The surface our binder covers is mostly helix, with adjoining loops, and it mixes aromatic and leucine side chains with many charged ones. It belongs to a bacterial methylated-DNA-[protein]-cysteine S-methyltransferase DNA binding domain-containing protein.

Here is the target: MQPFTQAVIEQIKSIPAGKVMTYGGIAAAAGSPRAARQVVRILHSMSGKYDLPWHRVVNAKGEIALLDDESRFRQRSLLEDEGVEFGLNGRIDLSVYGA

And here is our starting nanobody: EVQLVESGGGLVQPGGSLRLSCAASGRVSNIVMEAWYRQAPGKGRELVAGIGRRGHEAYADSVKGRFTISRDNAKNTLYLQMNSLRPEDTAVYYCAALDSGRARSFEGLGDDYDYWGQGTLVTVSS

The structures and binding effects we discuss are all predictions, and experiments might disagree. Numbering runs sequentially along each chain, with no antibody scheme.

At the start, CDR1, CDR2 and part of the framework lie along the target helix from Asp69 to Asp81, while CDR3 reaches across to the target's Trp54. Each variant is built on the running best. The residues we change are always the binder's, and the partners they touch are the target's.

We begin with M33I in CDR1, where methionine rests against Phe73, Arg74, Ser77 and Leu78. The variant is predicted to bind more tightly than the starting design, so we keep it. Isoleucine has the same partners, and perhaps its stiffer, branched chain loses less freedom on binding.

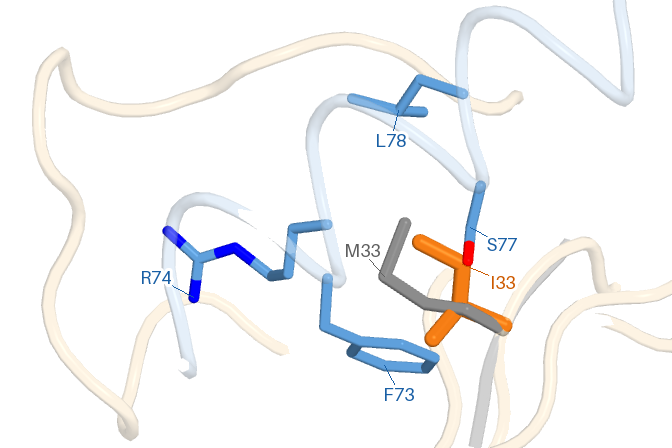
M33I is shown with the old side chain gray, the new one orange, and target Phe73, Arg74, Ser77 and Leu78 blue. Here and below, any dashes link polar atoms that lie close in one sampled model; some don't hold up in repeat predictions, and the text doesn't count them.

Next come E34V, R53I, A103V and E107S. Glu34 grazes Phe73, Arg53 forms a salt bridge with Asp81, Ala103 rests on Trp54, and Glu107 meets His44 and Leu66. If we introduce these, we expect much looser binding. Ile53 touches Asp81 without pairing with its charge, Val103 moves to Asp51, and Ser107 only skims His44. The lost salt bridge is one plausible cause among several.

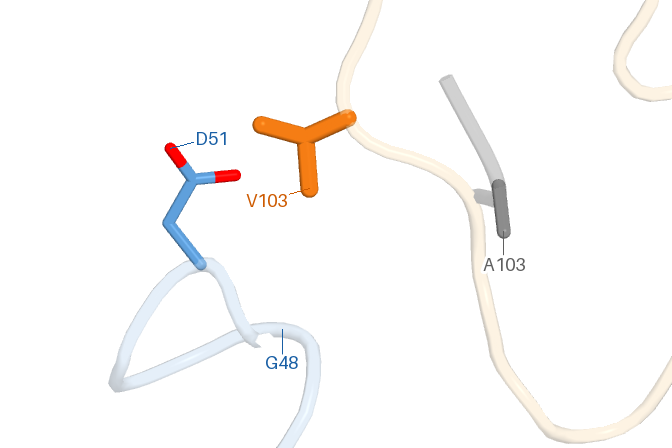
A103V appears near target Gly48 and Asp51, with the old binder laid onto the new pose.

Now take G52T in CDR2, where glycine just brushes Phe73 and Ser77. What this does to predicted binding is weaken it greatly. No reliable pose emerges, so we can only suspect that a side chain has no room here.

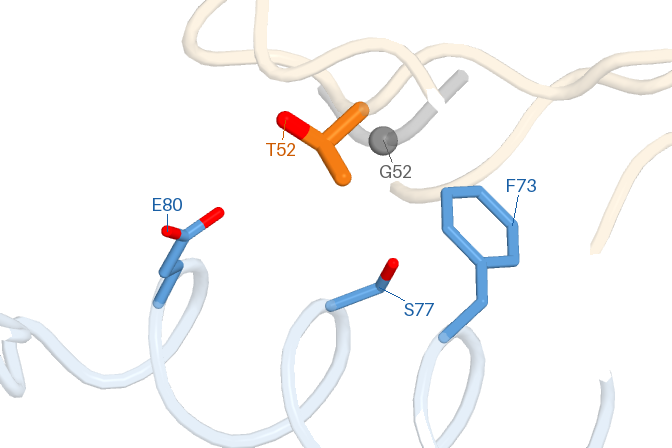
G52T is shown with target Phe73, Ser77 and Glu80.

G52R changes that same glycine, alongside R54L, S105I and F106Y. Arg54 touches Glu80, Ser105 makes a backbone hydrogen bond to Trp54, and Phe106 nestles among Leu43, His44, Trp54 and Leu66. The set leaves us a far weaker predicted binder, with no dependable placement. Crowding at position 52 may again contribute.

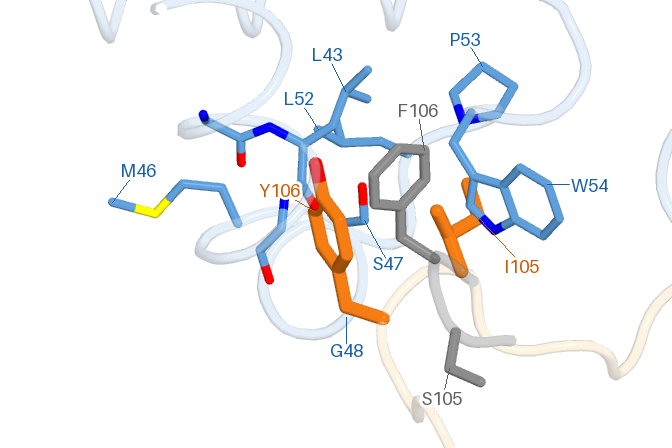
F106Y and S105I are laid onto the earlier pose, near target Leu43, His44 and Trp54.

Consider H56R, G101R, R102D and F106G. His56 lies against Phe73 and Arg76, Gly101 skims His55 and Leu78, Arg102 pairs with Asp51, and Phe106 covers the Trp54 patch. With these changes, predicted affinity decreases. The pose shifts, and although Arg56 gains a salt bridge to Glu80, Asp102 loses Asp51 and Gly106 leaves the patch largely bare. Those uncompensated losses probably outweigh the gain.

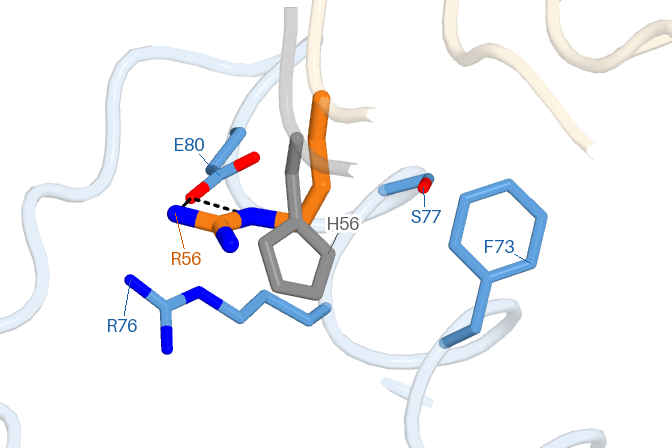
H56R is shown with target Phe73, Arg76, Ser77 and Glu80.

What about A103V alone, replacing the alanine on Trp54? The computed verdict is neutral, and we keep alanine. Valine adds contact with Leu78, and the binder's Gly108 makes a backbone hydrogen bond to Arg74, but these extra contacts bring no clear benefit.

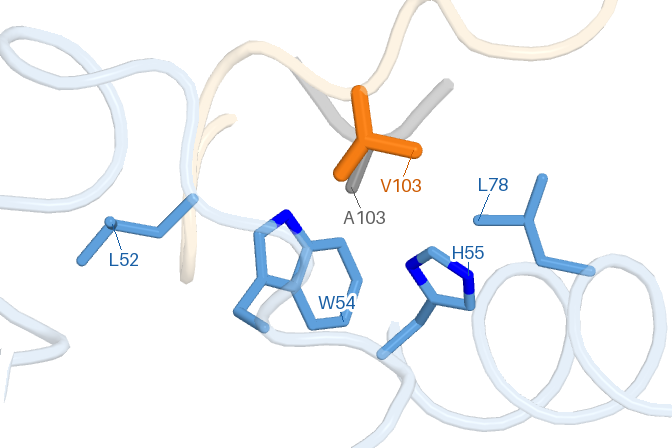
A103V sits among target Leu52, Trp54, His55 and Leu78.

Now V28T, at a position with no stable contact, joins H56R, R102D and F106G, at the positions facing Arg76, Asp51 and the Trp54 patch. The modelled complex holds less tightly than the running best. Arg56 again reaches Glu80, while the Asp51 bridge and the aromatic packing disappear. So the setback does not require G101R, and the shared losses are the likely cause.

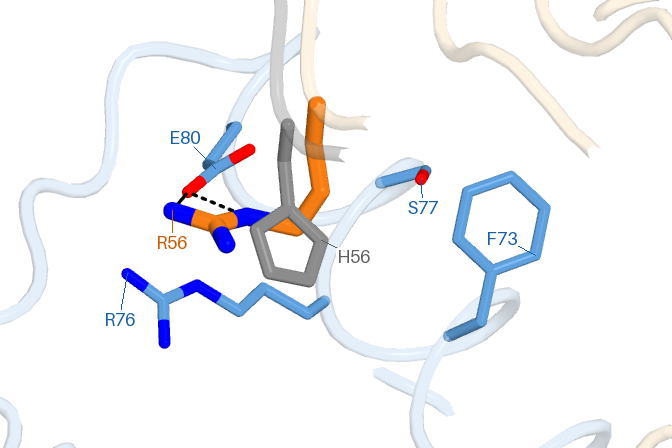
H56R appears beside target Phe73, Arg76, Ser77 and Glu80.

G101M replaces the glycine that lightly touches His55 and Leu78. If we introduce it, we see steady predicted binding, and the running best stays. Methionine finds no lasting partner, which suggests that its hydrophobic bulk goes unused.

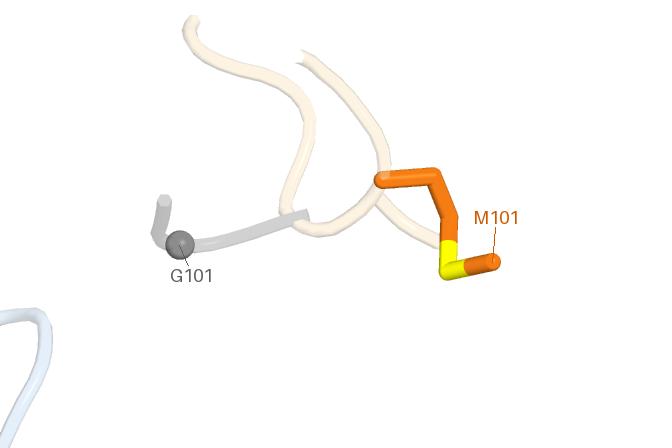
G101M is shown with the old binder laid onto the new pose and no target residue close enough to draw.

We turn to I33R, L98F, R102F and A103Y. Ile33 sits on the Phe73 helix, Leu98 grazes Leu78, Arg102 pairs with Asp51, and Ala103 meets Trp54. Their computed effect is to weaken binding sharply, and no trustworthy pose remains. Putting a charge into the close packing at position 33 could be costly, though so could three new aromatic rings.

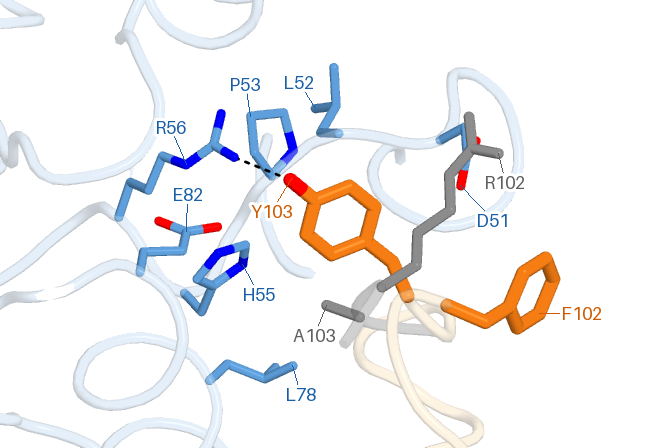
A103Y and R102F are shown near target Asp51, Leu52, His55 and Leu78.

Next we have I33V, F106W, E107M and L109I. Ile33 spans Phe73 to Leu78, Phe106 and Glu107 share His44 and Leu66, and Leu109 brushes Arg74. These leave the nanobody a weaker binder in the prediction. Trp106 extends to Tyr23 and Val40, but Val33 keeps only Phe73, and Met107 loses Leu66. The larger ring apparently cannot make up for thinner packing elsewhere.

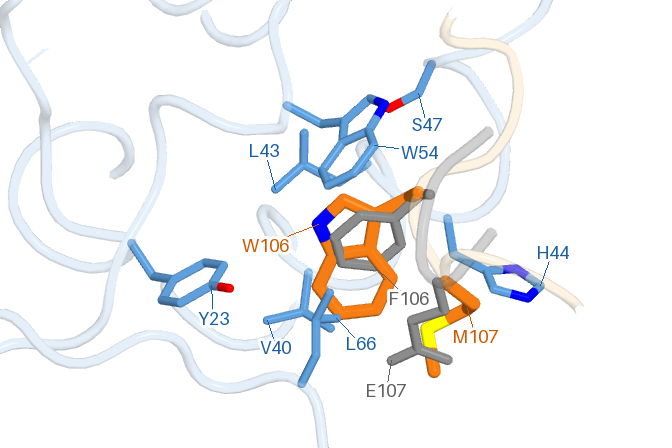
F106W and E107M appear with target Tyr23, Val40, Leu43, His44, Trp54 and Leu66.

A103G removes the methyl group that rests on Trp54. In that event, affinity is expected to stay put, and we retain the running best. Glycine makes no stable contact, so that small patch of packing seems dispensable.

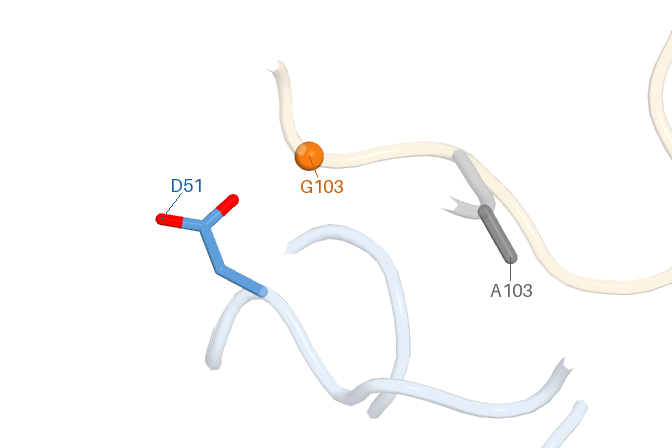
A103G is shown near target Asp51, with the old binder laid onto the new pose.

Now consider H56Q, R104F, S105E and G110Y. His56 touches Phe73 and Arg76, Arg104 skims Gly48 and Trp54, Ser105 has its backbone bond to Trp54, and Gly110 has no regular partner. The computed call is strongly unfavorable. Without a credible pose, contacts cannot tell us why, although a distorted CDR3 is possible.

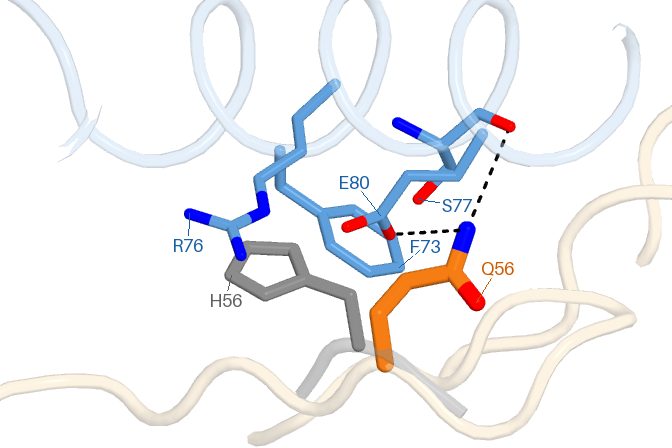
H56Q is shown with target Phe73, Arg76, Ser77 and Glu80.

Back in CDR2, A58Y replaces an alanine lying against Phe73. This variant is predicted to bind more tightly than the running best, and we carry it forward. Tyrosine keeps Phe73 and reaches Asp69, while the binder's Asp61 no longer sits close to that acidic residue. Broader packing and less repulsion may both help.

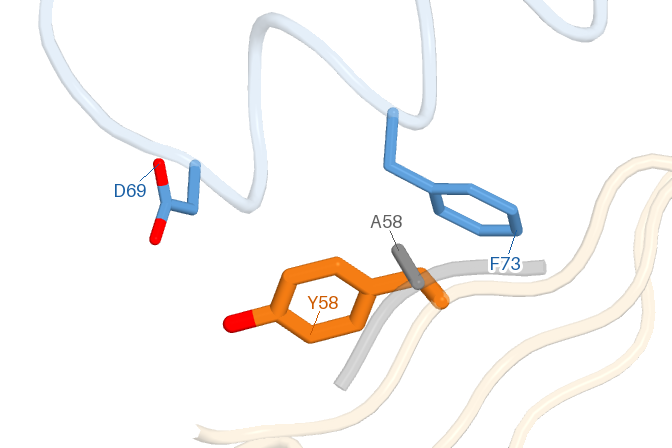
A58Y appears beside target Asp69 and Phe73.

From there we try G50L, Y58L, S105Y and D112S. Gly50 grazes Phe73, Tyr58 covers Asp69 and Phe73, Ser105 now skims Trp54 and Arg74, and Asp112 pairs with Arg74. If we introduce these, we see looser predicted binding. Leu58 keeps tyrosine's partners, Leu50 meets Glu70 and Phe73, and Tyr105 meets His44, Ser47 and Trp54. But the Arg74 salt bridge goes, as does packing by the binder's Leu47 on Glu70, so the added bulk may displace useful contacts.

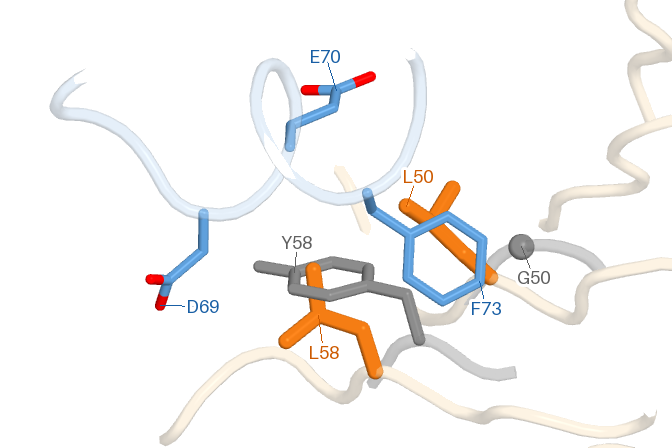
Y58L and G50L are shown with target Asp69, Glu70 and Phe73.

Within CDR3, take A103V, R104N, F106K and D111K. In the running best, Ala103 touches Asp51, Arg104 makes a backbone hydrogen bond to Trp54, Phe106 fills its patch, and Asp111 has no steady partner. What these do to predicted binding is strengthen it, and we keep all four.

The loop's contacts are reshuffled. Val103 takes over the backbone bond to Trp54 and touches Leu78, Asn104 hydrogen bonds to the backbone of Asp51 and Leu52, and Lys111 forms a salt bridge with Asp68. Lys106 rests on Gly48, while the binder's Leu109 now covers Trp54. That handover may explain why losing phenylalanine is tolerable here, though no single change can claim the gain.

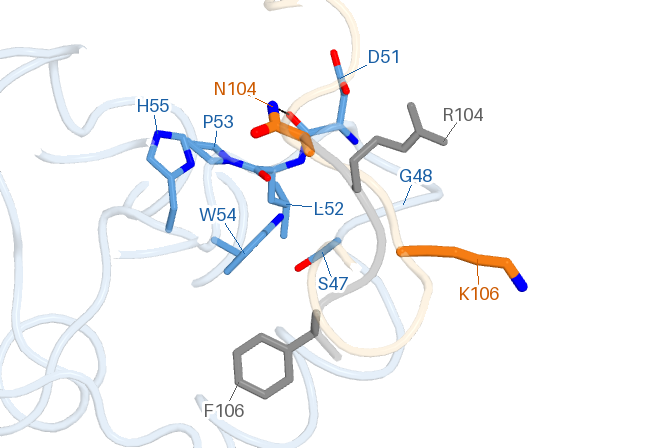
R104N and F106K appear near target Gly48, Asp51, Leu52 and Trp54.

Next are E34Q, H56R, E57I and S100E. Both glutamates just brush Phe73, His56 contacts Phe73, Arg76 and Glu80, and Ser100 has no lasting contact. These leave us a stronger predicted binder, which becomes the running best. Arg56 forms a salt bridge with Glu80, despite the positive Arg76 nearby. Gln34 and Ile57 offer little contact, and Glu100 approaches the like-charged Asp81. The new bridge is an appealing explanation, but we never see H56R alone.

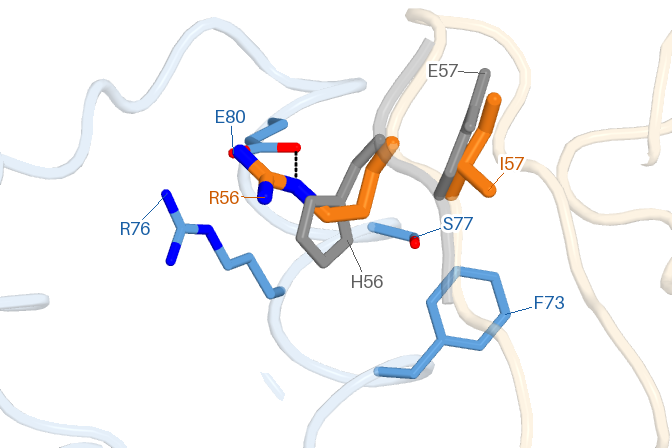
H56R and E57I are shown with target Phe73, Arg76, Ser77 and Glu80.

Now take G50R, R56V, L98F and S105R. Gly50 lies lightly against Phe73, Arg56 pairs with Glu80, Leu98 rests on Arg74, and Ser105 grazes Gly48. With these changes, affinity is expected to fall steeply. The binder cannot be placed reliably, so crowding at positions 50 and 98 and removal of the bridge remain guesses.

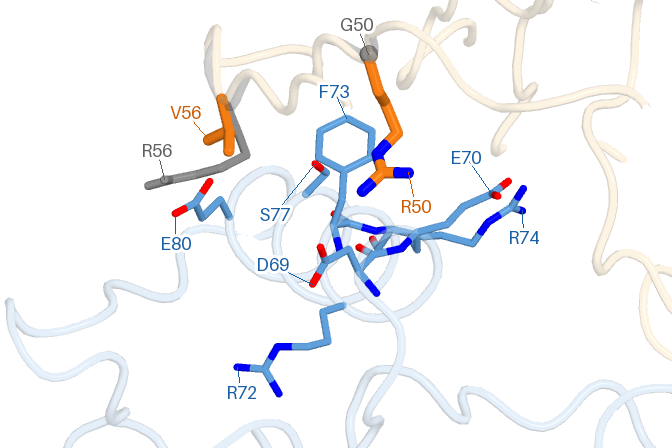
R56V and G50R are laid onto the earlier pose, near target Glu70, Phe73, Arg74 and Glu80.

Consider I33Q, Y58F, G108T and L109V. Ile33 and Tyr58 share Phe73, Gly108 skims Leu43, Ser47 and Trp54, and Leu109 covers Trp54 and Leu66. The predicted verdict is strongly unfavorable. Gln33 hydrogen bonds to Ser77 and the Arg74 backbone but gives up Phe73 and Leu78. Phe58 keeps its partners, while Thr108 and Val109 hold nothing steadily. The new polar bonds seem a poor trade for hydrophobic packing.

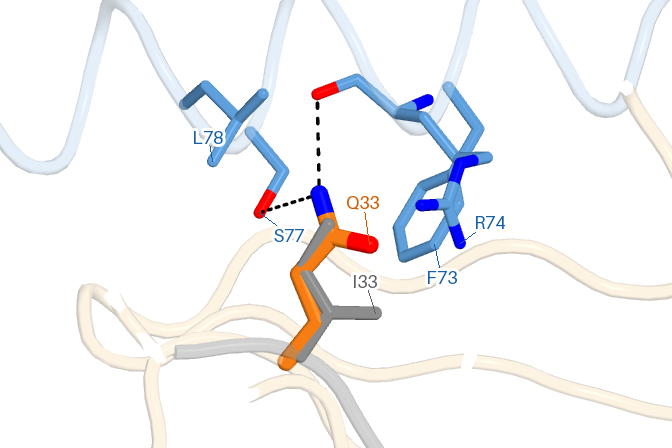
I33Q is shown with target Phe73, Arg74, Ser77 and Leu78.

Our overall best therefore carries M33I, E34Q, H56R, E57I, A58Y, S100E, A103V, R104N, F106K and D111K, and it is predicted to bind far better than the start.

Here is its sequence: EVQLVESGGGLVQPGGSLRLSCAASGRVSNIVIQAWYRQAPGKGRELVAGIGRRGRIYYADSVKGRFTISRDNAKNTLYLQMNSLRPEDTAVYYCAALDEGRVNSKEGLGKDYDYWGQGTLVTVSS

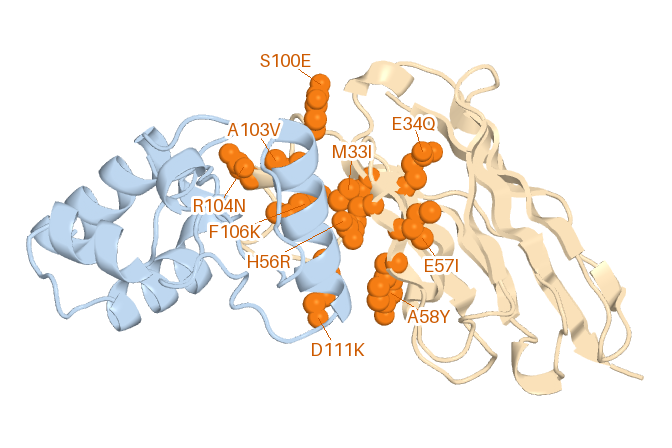
The whole final complex shows the target in pale blue, the binder in pale orange, and the changed side chains as orange spheres.

So what does this target want? The predictions favor close packing around its Phe73, with isoleucine at binder position 33 and tyrosine at 58, the two gains we can isolate. Framework Tyr37 and Leu47 support them by holding the target's Glu70. The favored design also answers target acids with positive side chains: Arg53 for Asp81, Arg56 for Glu80, and Lys111 for Asp68. Its CDR3 makes backbone hydrogen bonds to Trp54 and Arg74, offers polar Asn104 to the Asp51 backbone, and covers Trp54 and Leu66 with a hydrophobic side chain, Leu109, as Phe106 does at the start.

The predictions argue against enlarging the binder's Gly52 and, less certainly because the changes come in groups, against a smaller or polar residue at 33, leaving the Trp54 patch uncovered, or surrendering salt bridges without replacement.